# Substitutions in a minibinder against a cold-shock protein

The target was a cold-shock protein from Planococcaceae.

Target sequence: MSDEVLSGEGKVKWFDGDKGYGYITAPDGEEFFVETISINMDLGVLVPGQEVKFNIVEGNPERERIATNVTMKF

Starting binder sequence: PDIKEMKRVIEEIKRLLREHPKEGYTPEVRELIHRLVRLFEKNGVSVSHDEDLSREEVIMVVENSELMVEFLEKNQ

A model of the two together, with the target as the first chain:
């Protein structure tokens, strides 16, 4: 059984509300893919430059890791 | 009305940081941040909040909040 519950922090690089996806950049430079369904806010969008917290999910091993359960970081 | 209150709270945090340059996450600032969290959550912005912040982290909270308020104001 894997320990799949990982978390991270980062800044929203961009988010396209019409297309429903975007990217978050972690402090180490890794970019995480994020979709509207993964945003844990009723607002349902992310603002470029926002500091956020999220859980990390490995999707396709050939692609970026995925940010889920995304919330605004205070 | 909530945007105006968000702005008022943010400005008060900034005033405290400016007037007390060697202080950061005082009880006064903490209460203001809790109020700001409640305002954001009331408006559909879920916030993850640490219980202890450095002065630099309080400054980040202010900057992060200003960016979100600007977005909310433009998209009312």

Every structure and outcome here was computed, and none was confirmed by experiment.

## 1. H49V and F71Y

Binder His49, in the strand, touched target Phe74, while Phe71 in helix 3 covered target Leu43, Val45 and Val47. Predicted affinity stayed about the same, and the starting design remained the current lead. Both new residues kept those contacts, suggesting that this nonpolar target loop could accommodate either ring.

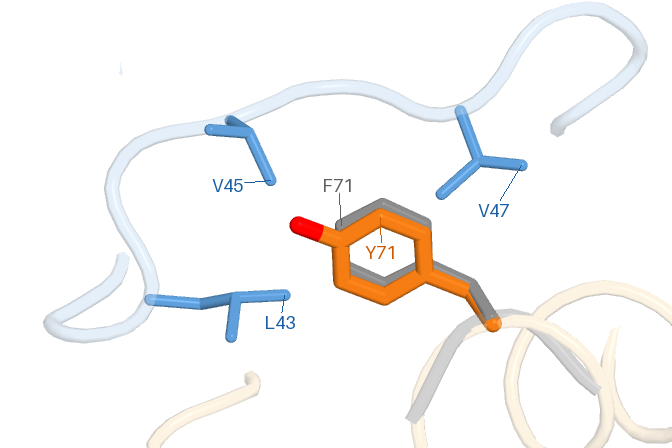
F71Y beside target Leu43, Val45 and Val47, with the old side chain gray, the new one orange and target residues blue. Here and below, any dashes link polar atoms that lie close in one sampled model; the text goes by what most predictions agree on, which may be fewer bonds.

## 2. G44M and N64R

Binder loop residue Gly44 made backbone hydrogen bonds with target Asp42 and Leu43. Asn64, in helix 3, hydrogen-bonded to target Gln50 and the backbone of Glu51 and Lys73. With both substitutions applied, binding was expected to weaken greatly. No reliable binding arrangement emerged; the loop may have needed glycine's flexibility, or arginine may have been too long to replace asparagine.

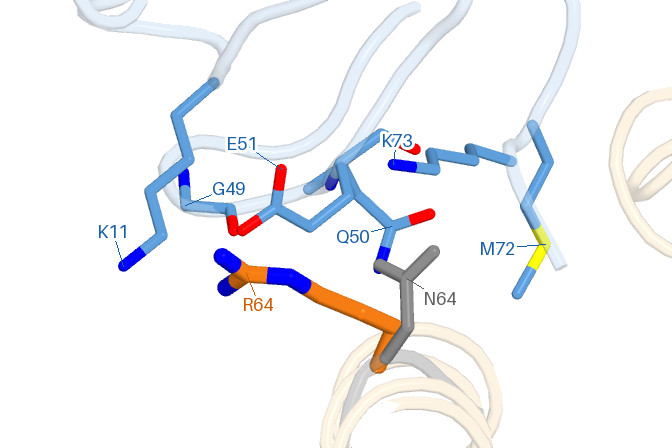
N64R overlaid on the earlier design's pose, near target Lys11, Gln50, Glu51 and Lys73.

## 3. I33L and N64D

Binder Ile33, in helix 2, rested against target Phe74, and Asn64 bonded to target Gln50, Glu51 and Lys73. According to the structural model, the pair decreased binding sharply. Leu33 kept its contact, but Asp64 lost the hydrogen bonds and put a negative charge beside target Glu51. Aspartate lacks the amide's hydrogen-bond donor, making it the likelier cause, though it was not tested alone.

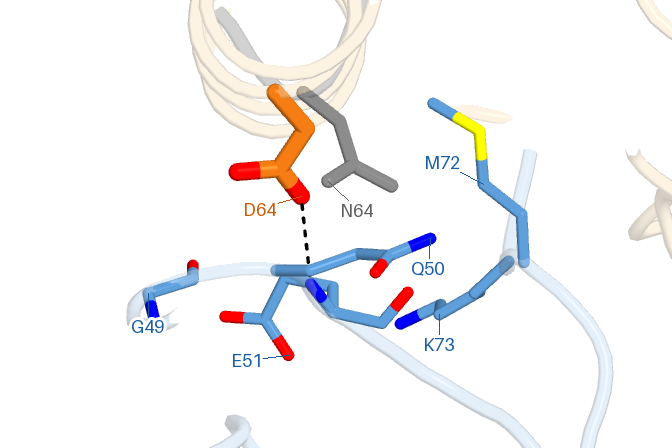
N64D among target Gln50, Glu51, Met72 and Lys73.

## 4. S48N and F71V

Binder strand residue Ser48 hydrogen-bonded to target Thr71, and binder Phe71 spanned the target's nonpolar loop. Predicted affinity fell steeply. Asn48 touched target Lys53 and kept the backbone pairing with target Met72 and Phe74, but lost the threonine bond. Val71 reached only target Val47, and the binder's loop lost hydrogen bonds too. Any of these losses could have mattered.

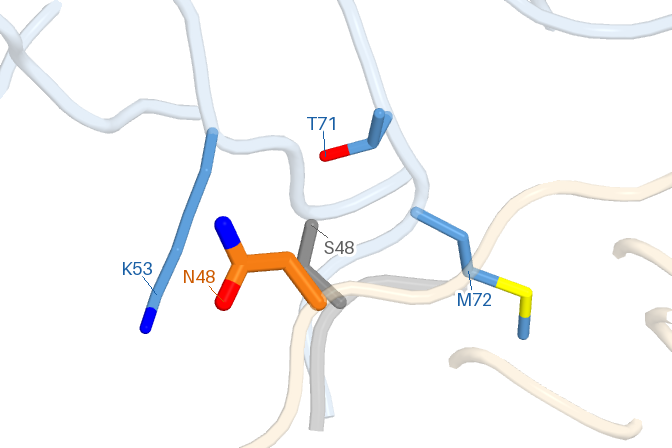
S48N beside target Lys53, Thr71 and Met72.

## 5. F40T and S48Q

Binder Phe40, in helix 2, lay against target Met72 and Phe74, while Ser48 bonded to target Thr71. With these substitutions, contact with the target was expected to weaken severely. The variant could not be placed with confidence. Removing the ring may have left a hydrophobic gap, and glutamine may have overshot serine's partner.

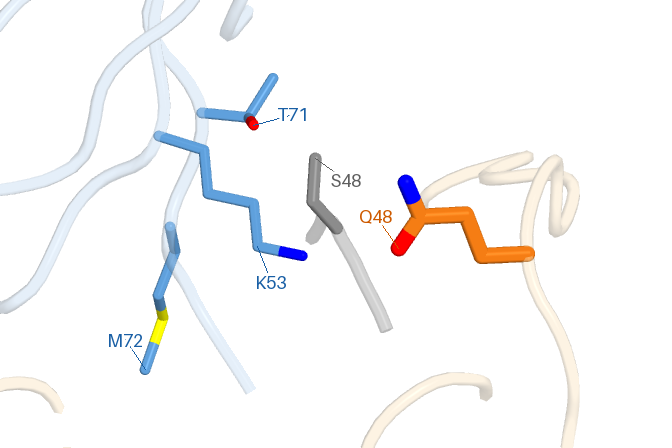
S48Q overlaid on the earlier design's pose, near target Lys53, Thr71 and Met72.

## 6. H49K

His49, in the binder's strand, leaned on target Phe74. In the model, the substitution increased binding, and this variant became the current lead. Lys49 still touched that ring, while binder Leu72 drew back from target Leu43. Lysine's long, cationic side chain can suit an aromatic neighbor, but the contacts did not explain the gain.

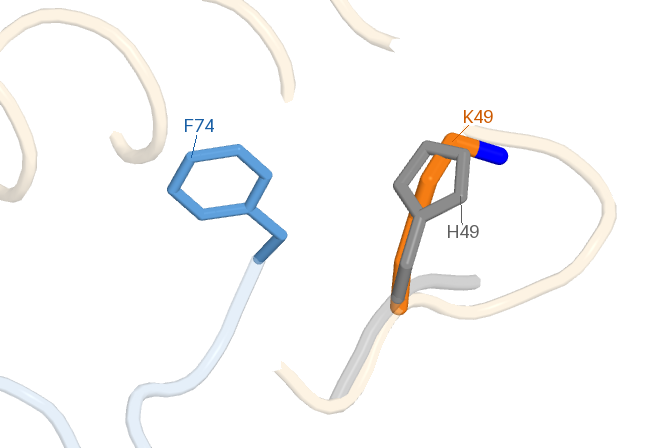
H49K beside target Phe74.

## 7. G44D and M68K

Binder Gly44 bonded to the backbone of target Asp42 and Leu43, and Met68 in helix 3 sat among target Leu43, Val47, Gln50 and Met72. Predicted affinity dropped far below the current lead's. No dependable complex was obtained. Plausibly, lysine brought charge into a largely nonpolar site, or aspartate repelled target Asp42.

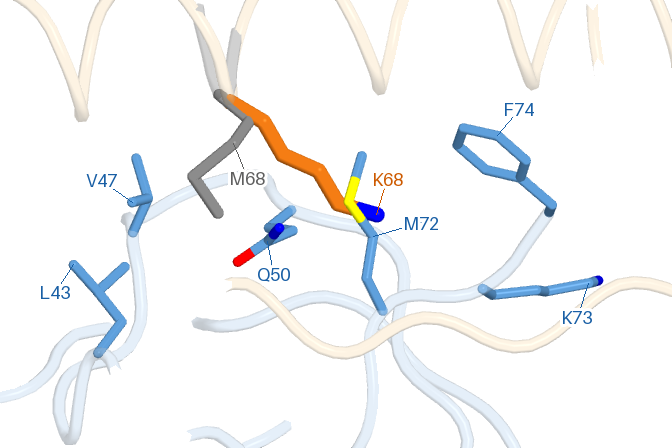
M68K overlaid on the earlier design's pose, near target Leu43, Val47, Gln50 and Met72.

## 8. S46A and F71L

Binder loop residue Ser46 hydrogen-bonded to the backbone of target Asn40 and touched Met41; binder Phe71 covered target Leu43, Val45 and Val47. With both applied, binding was expected to strengthen, and both joined H49K in the current lead. Ala46 paired backbone to backbone with target Asn40, Leu71 kept the ring's contacts, and binder Asn75 reached target Leu43, although binder Gly44 and Met68 lost contact with it. Extended backbone pairing may have helped, but neither substitution was isolated.

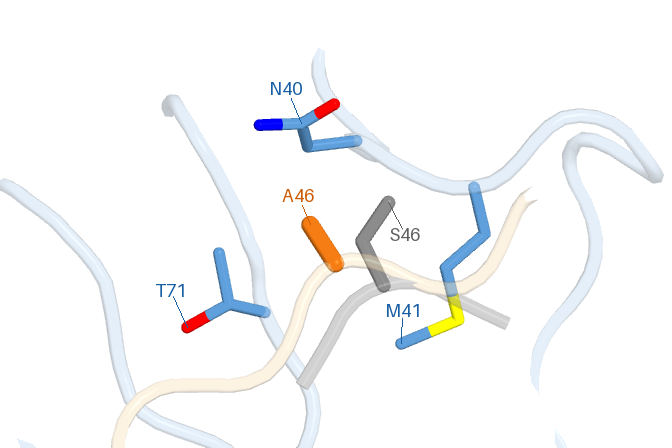
S46A beside target Asn40, Met41 and Thr71.

## 9. A46R and M68Y

Binder Ala46 touched target Asn40 and Thr71, and Met68 touched target Met41 and Met72. According to the model, the pair left binding essentially unaffected, and neither was retained. Arg46 preserved alanine's backbone bonds, while Tyr68 added contacts with target Val47 and Gln50. Both sites apparently had room for more bulk.

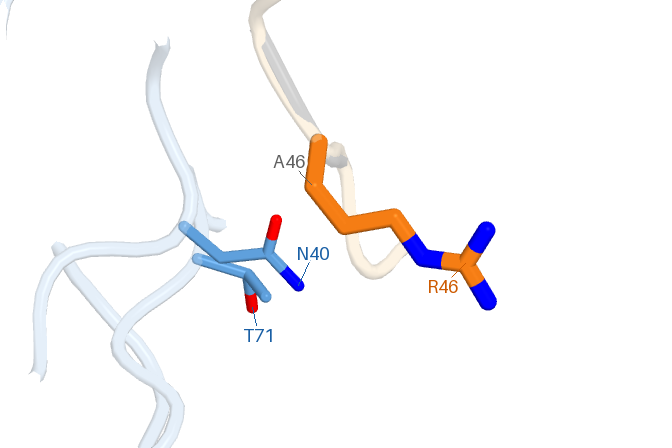
A46R beside target Asn40 and Thr71.

## 10. D50E and L71I

Binder loop residue Asp50 formed a salt bridge with target Lys53, and Leu71 lay across target Leu43, Val45 and Val47. Predicted affinity went down sharply. Glu50 kept the bridge, but Ile71 touched only target Val47. Valine had done likewise, suggesting that side chains branching near the backbone covered this loop poorly.

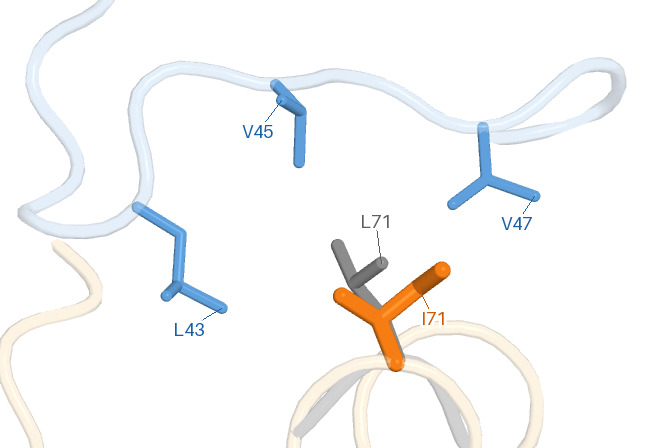
L71I beside target Leu43, Val45 and Val47.

## 11. A46H

Binder Ala46 paired with the backbone of target Asn40 and Met72. With histidine there, binding was expected to weaken. His46 still hydrogen-bonded to target Asn40, but no longer backbone to backbone, which was probably a poor exchange.

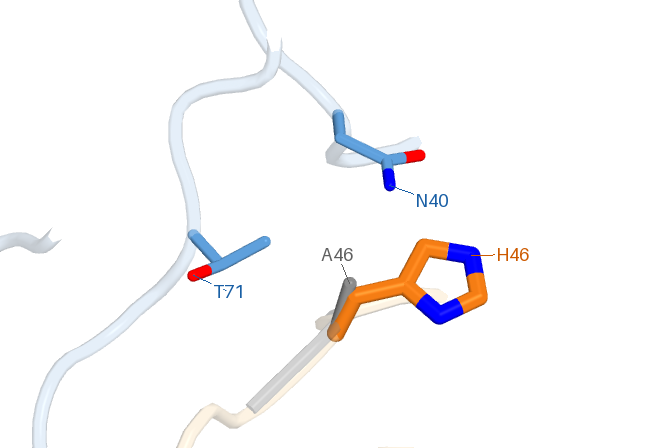
A46H beside target Asn40 and Thr71.

## 12. A46E and V61Y

Binder Ala46 lay against target Asn40 and Thr71, and Val61 in helix 3 touched target Phe74. In the model, these substitutions decreased binding greatly. The variant's placement was uncertain. Tyrosine may have crowded the pocket around target Phe74, although the new negative charge could also have contributed.

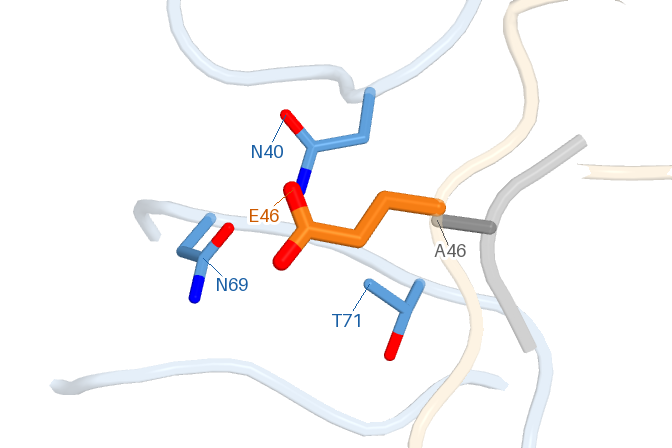
A46E overlaid on the earlier design's pose, near target Asn40, Asn69 and Thr71.

## 13. V47I and L72Y

The binder's strand residue Val47 contacted target Met72 and Phe74, while its Leu72 in helix 3 only grazed target Leu43. Predicted affinity fell a long way. Ile47 kept its partners, and Tyr72 settled against target Leu43 as binder Asn75 lost that contact. Crowding was possible, but the contacts gave no clear cause.

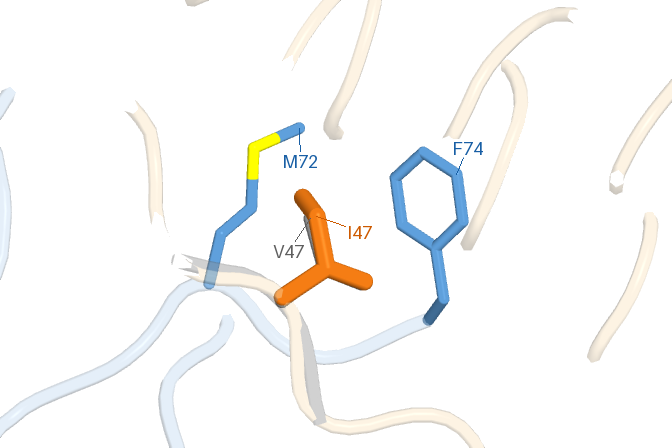
V47I beside target Met72 and Phe74.

## 14. F40Y and N75V

Binder Phe40 rested on target Met72 and Phe74, and Asn75, near the end of helix 3, touched target Leu43. With both replaced, binding was expected to weaken greatly. Those contacts persisted, and binder Ser65 also reached target Phe74, leaving the loss unexplained. Burying tyrosine's hydroxyl among nonpolar groups was one possible cost.

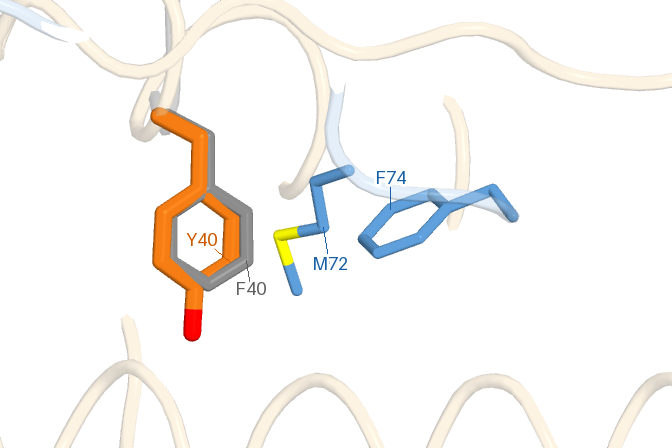
F40Y beside target Met72 and Phe74.

## 15. S48T and E57D

Binder Ser48 bonded to target Thr71 and touched target Lys53; Glu57, in helix 3, had no consistent target partner. According to the model, the pair increased binding, and both entered the current lead. Thr48 kept serine's contacts and Asp57 gained none, so the cause was unclear. Threonine retains a hydroxyl and favors strands, which may have steadied the backbone pairing.

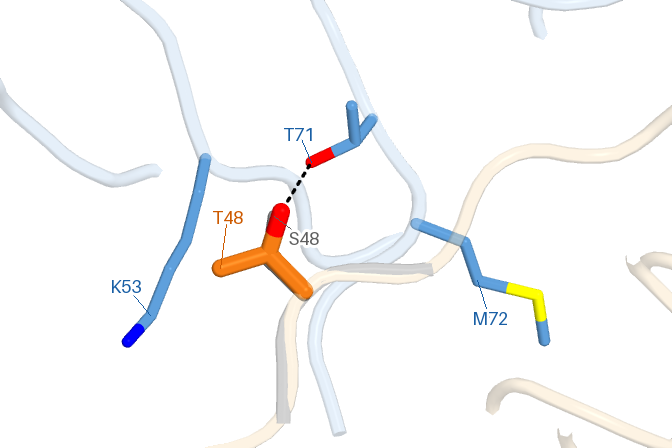
S48T beside target Lys53, Thr71 and Met72.

## 16. L67M

Binder Leu67, in helix 3, touched target Val47. Predicted affinity was about unchanged, so leucine stayed. Met67 also reached target Gly49 and Gln50, but that extra surface apparently offered little.

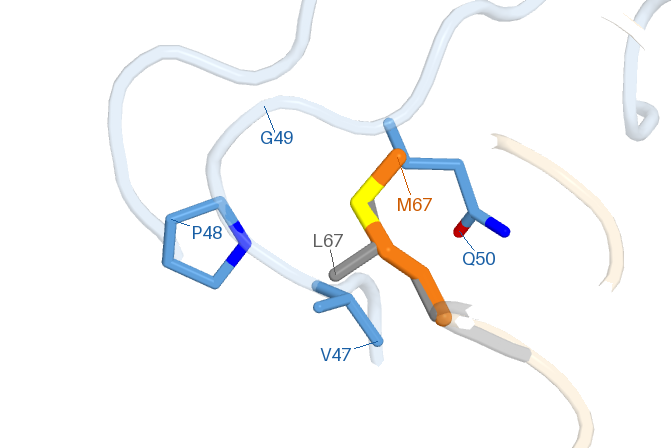
L67M beside target Val47, Pro48, Gly49 and Gln50.

## 17. T48D and L71Y

Binder Thr48 hydrogen-bonded to target Thr71, and binder Leu71 covered the target's nonpolar loop. With these substitutions, contact with the target was expected to weaken. Asp48 traded that bond for a salt bridge with target Lys53, Tyr71 kept the loop contacts, and binder Ala46 separated from target Asn40. The new bridge seemingly did not repay the lost hydrogen bonds.

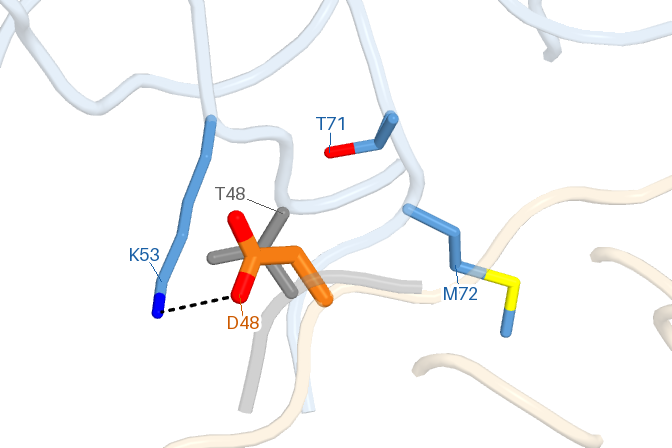
T48D beside target Lys53, Thr71 and Met72.

## The final design and what the target wants

The best design carried S46A, S48T, H49K, E57D and F71L, and its predicted binding was far better than the start's, with a confidently modelled interface.

Final binder sequence: PDIKEMKRVIEEIKRLLREHPKEGYTPEVRELIHRLVRLFEKNGVAVTKDEDLSREDVIMVVENSELMVELLEKNQ

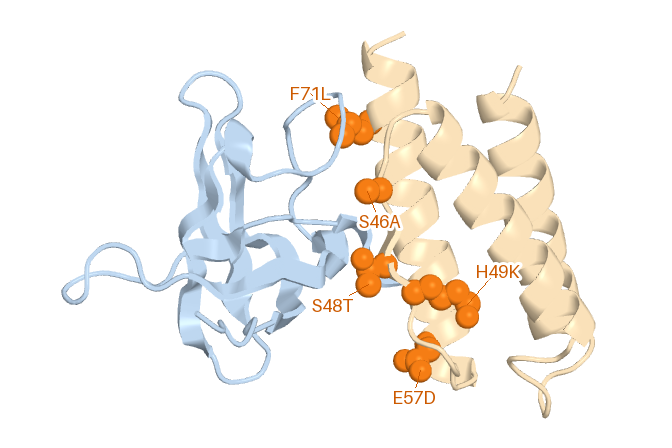
The final complex, with the target pale blue, the binder pale orange and side chains differing from the start as orange spheres.

The predictions favored a binder that paired its backbone with target Asn40, Met72 and Phe74. The best arrangement had alanine at binder position 46, threonine at 48 bonding to target Thr71, lysine at 49 and aspartate at 50 facing target Lys53. Binder Ile33, Leu36, Val37, Phe40, Val47, Met60 and Val61 formed a nonpolar pocket for target Phe74. Binder Gly44 and Asn64 supplied further hydrogen bonds, an uncharged residue at 68 covered target Met72, and leucine at 71 spanned target Leu43, Val45 and Val47.

The predictions disfavored histidine at binder position 46. They also went against variants that altered Gly44, resized binder Phe40, Val47 or Val61, removed the hydroxyl at 48, put charge at 64 or 68, or placed valine or isoleucine at 71. Those warnings came from paired substitutions, so each is tentative on its own.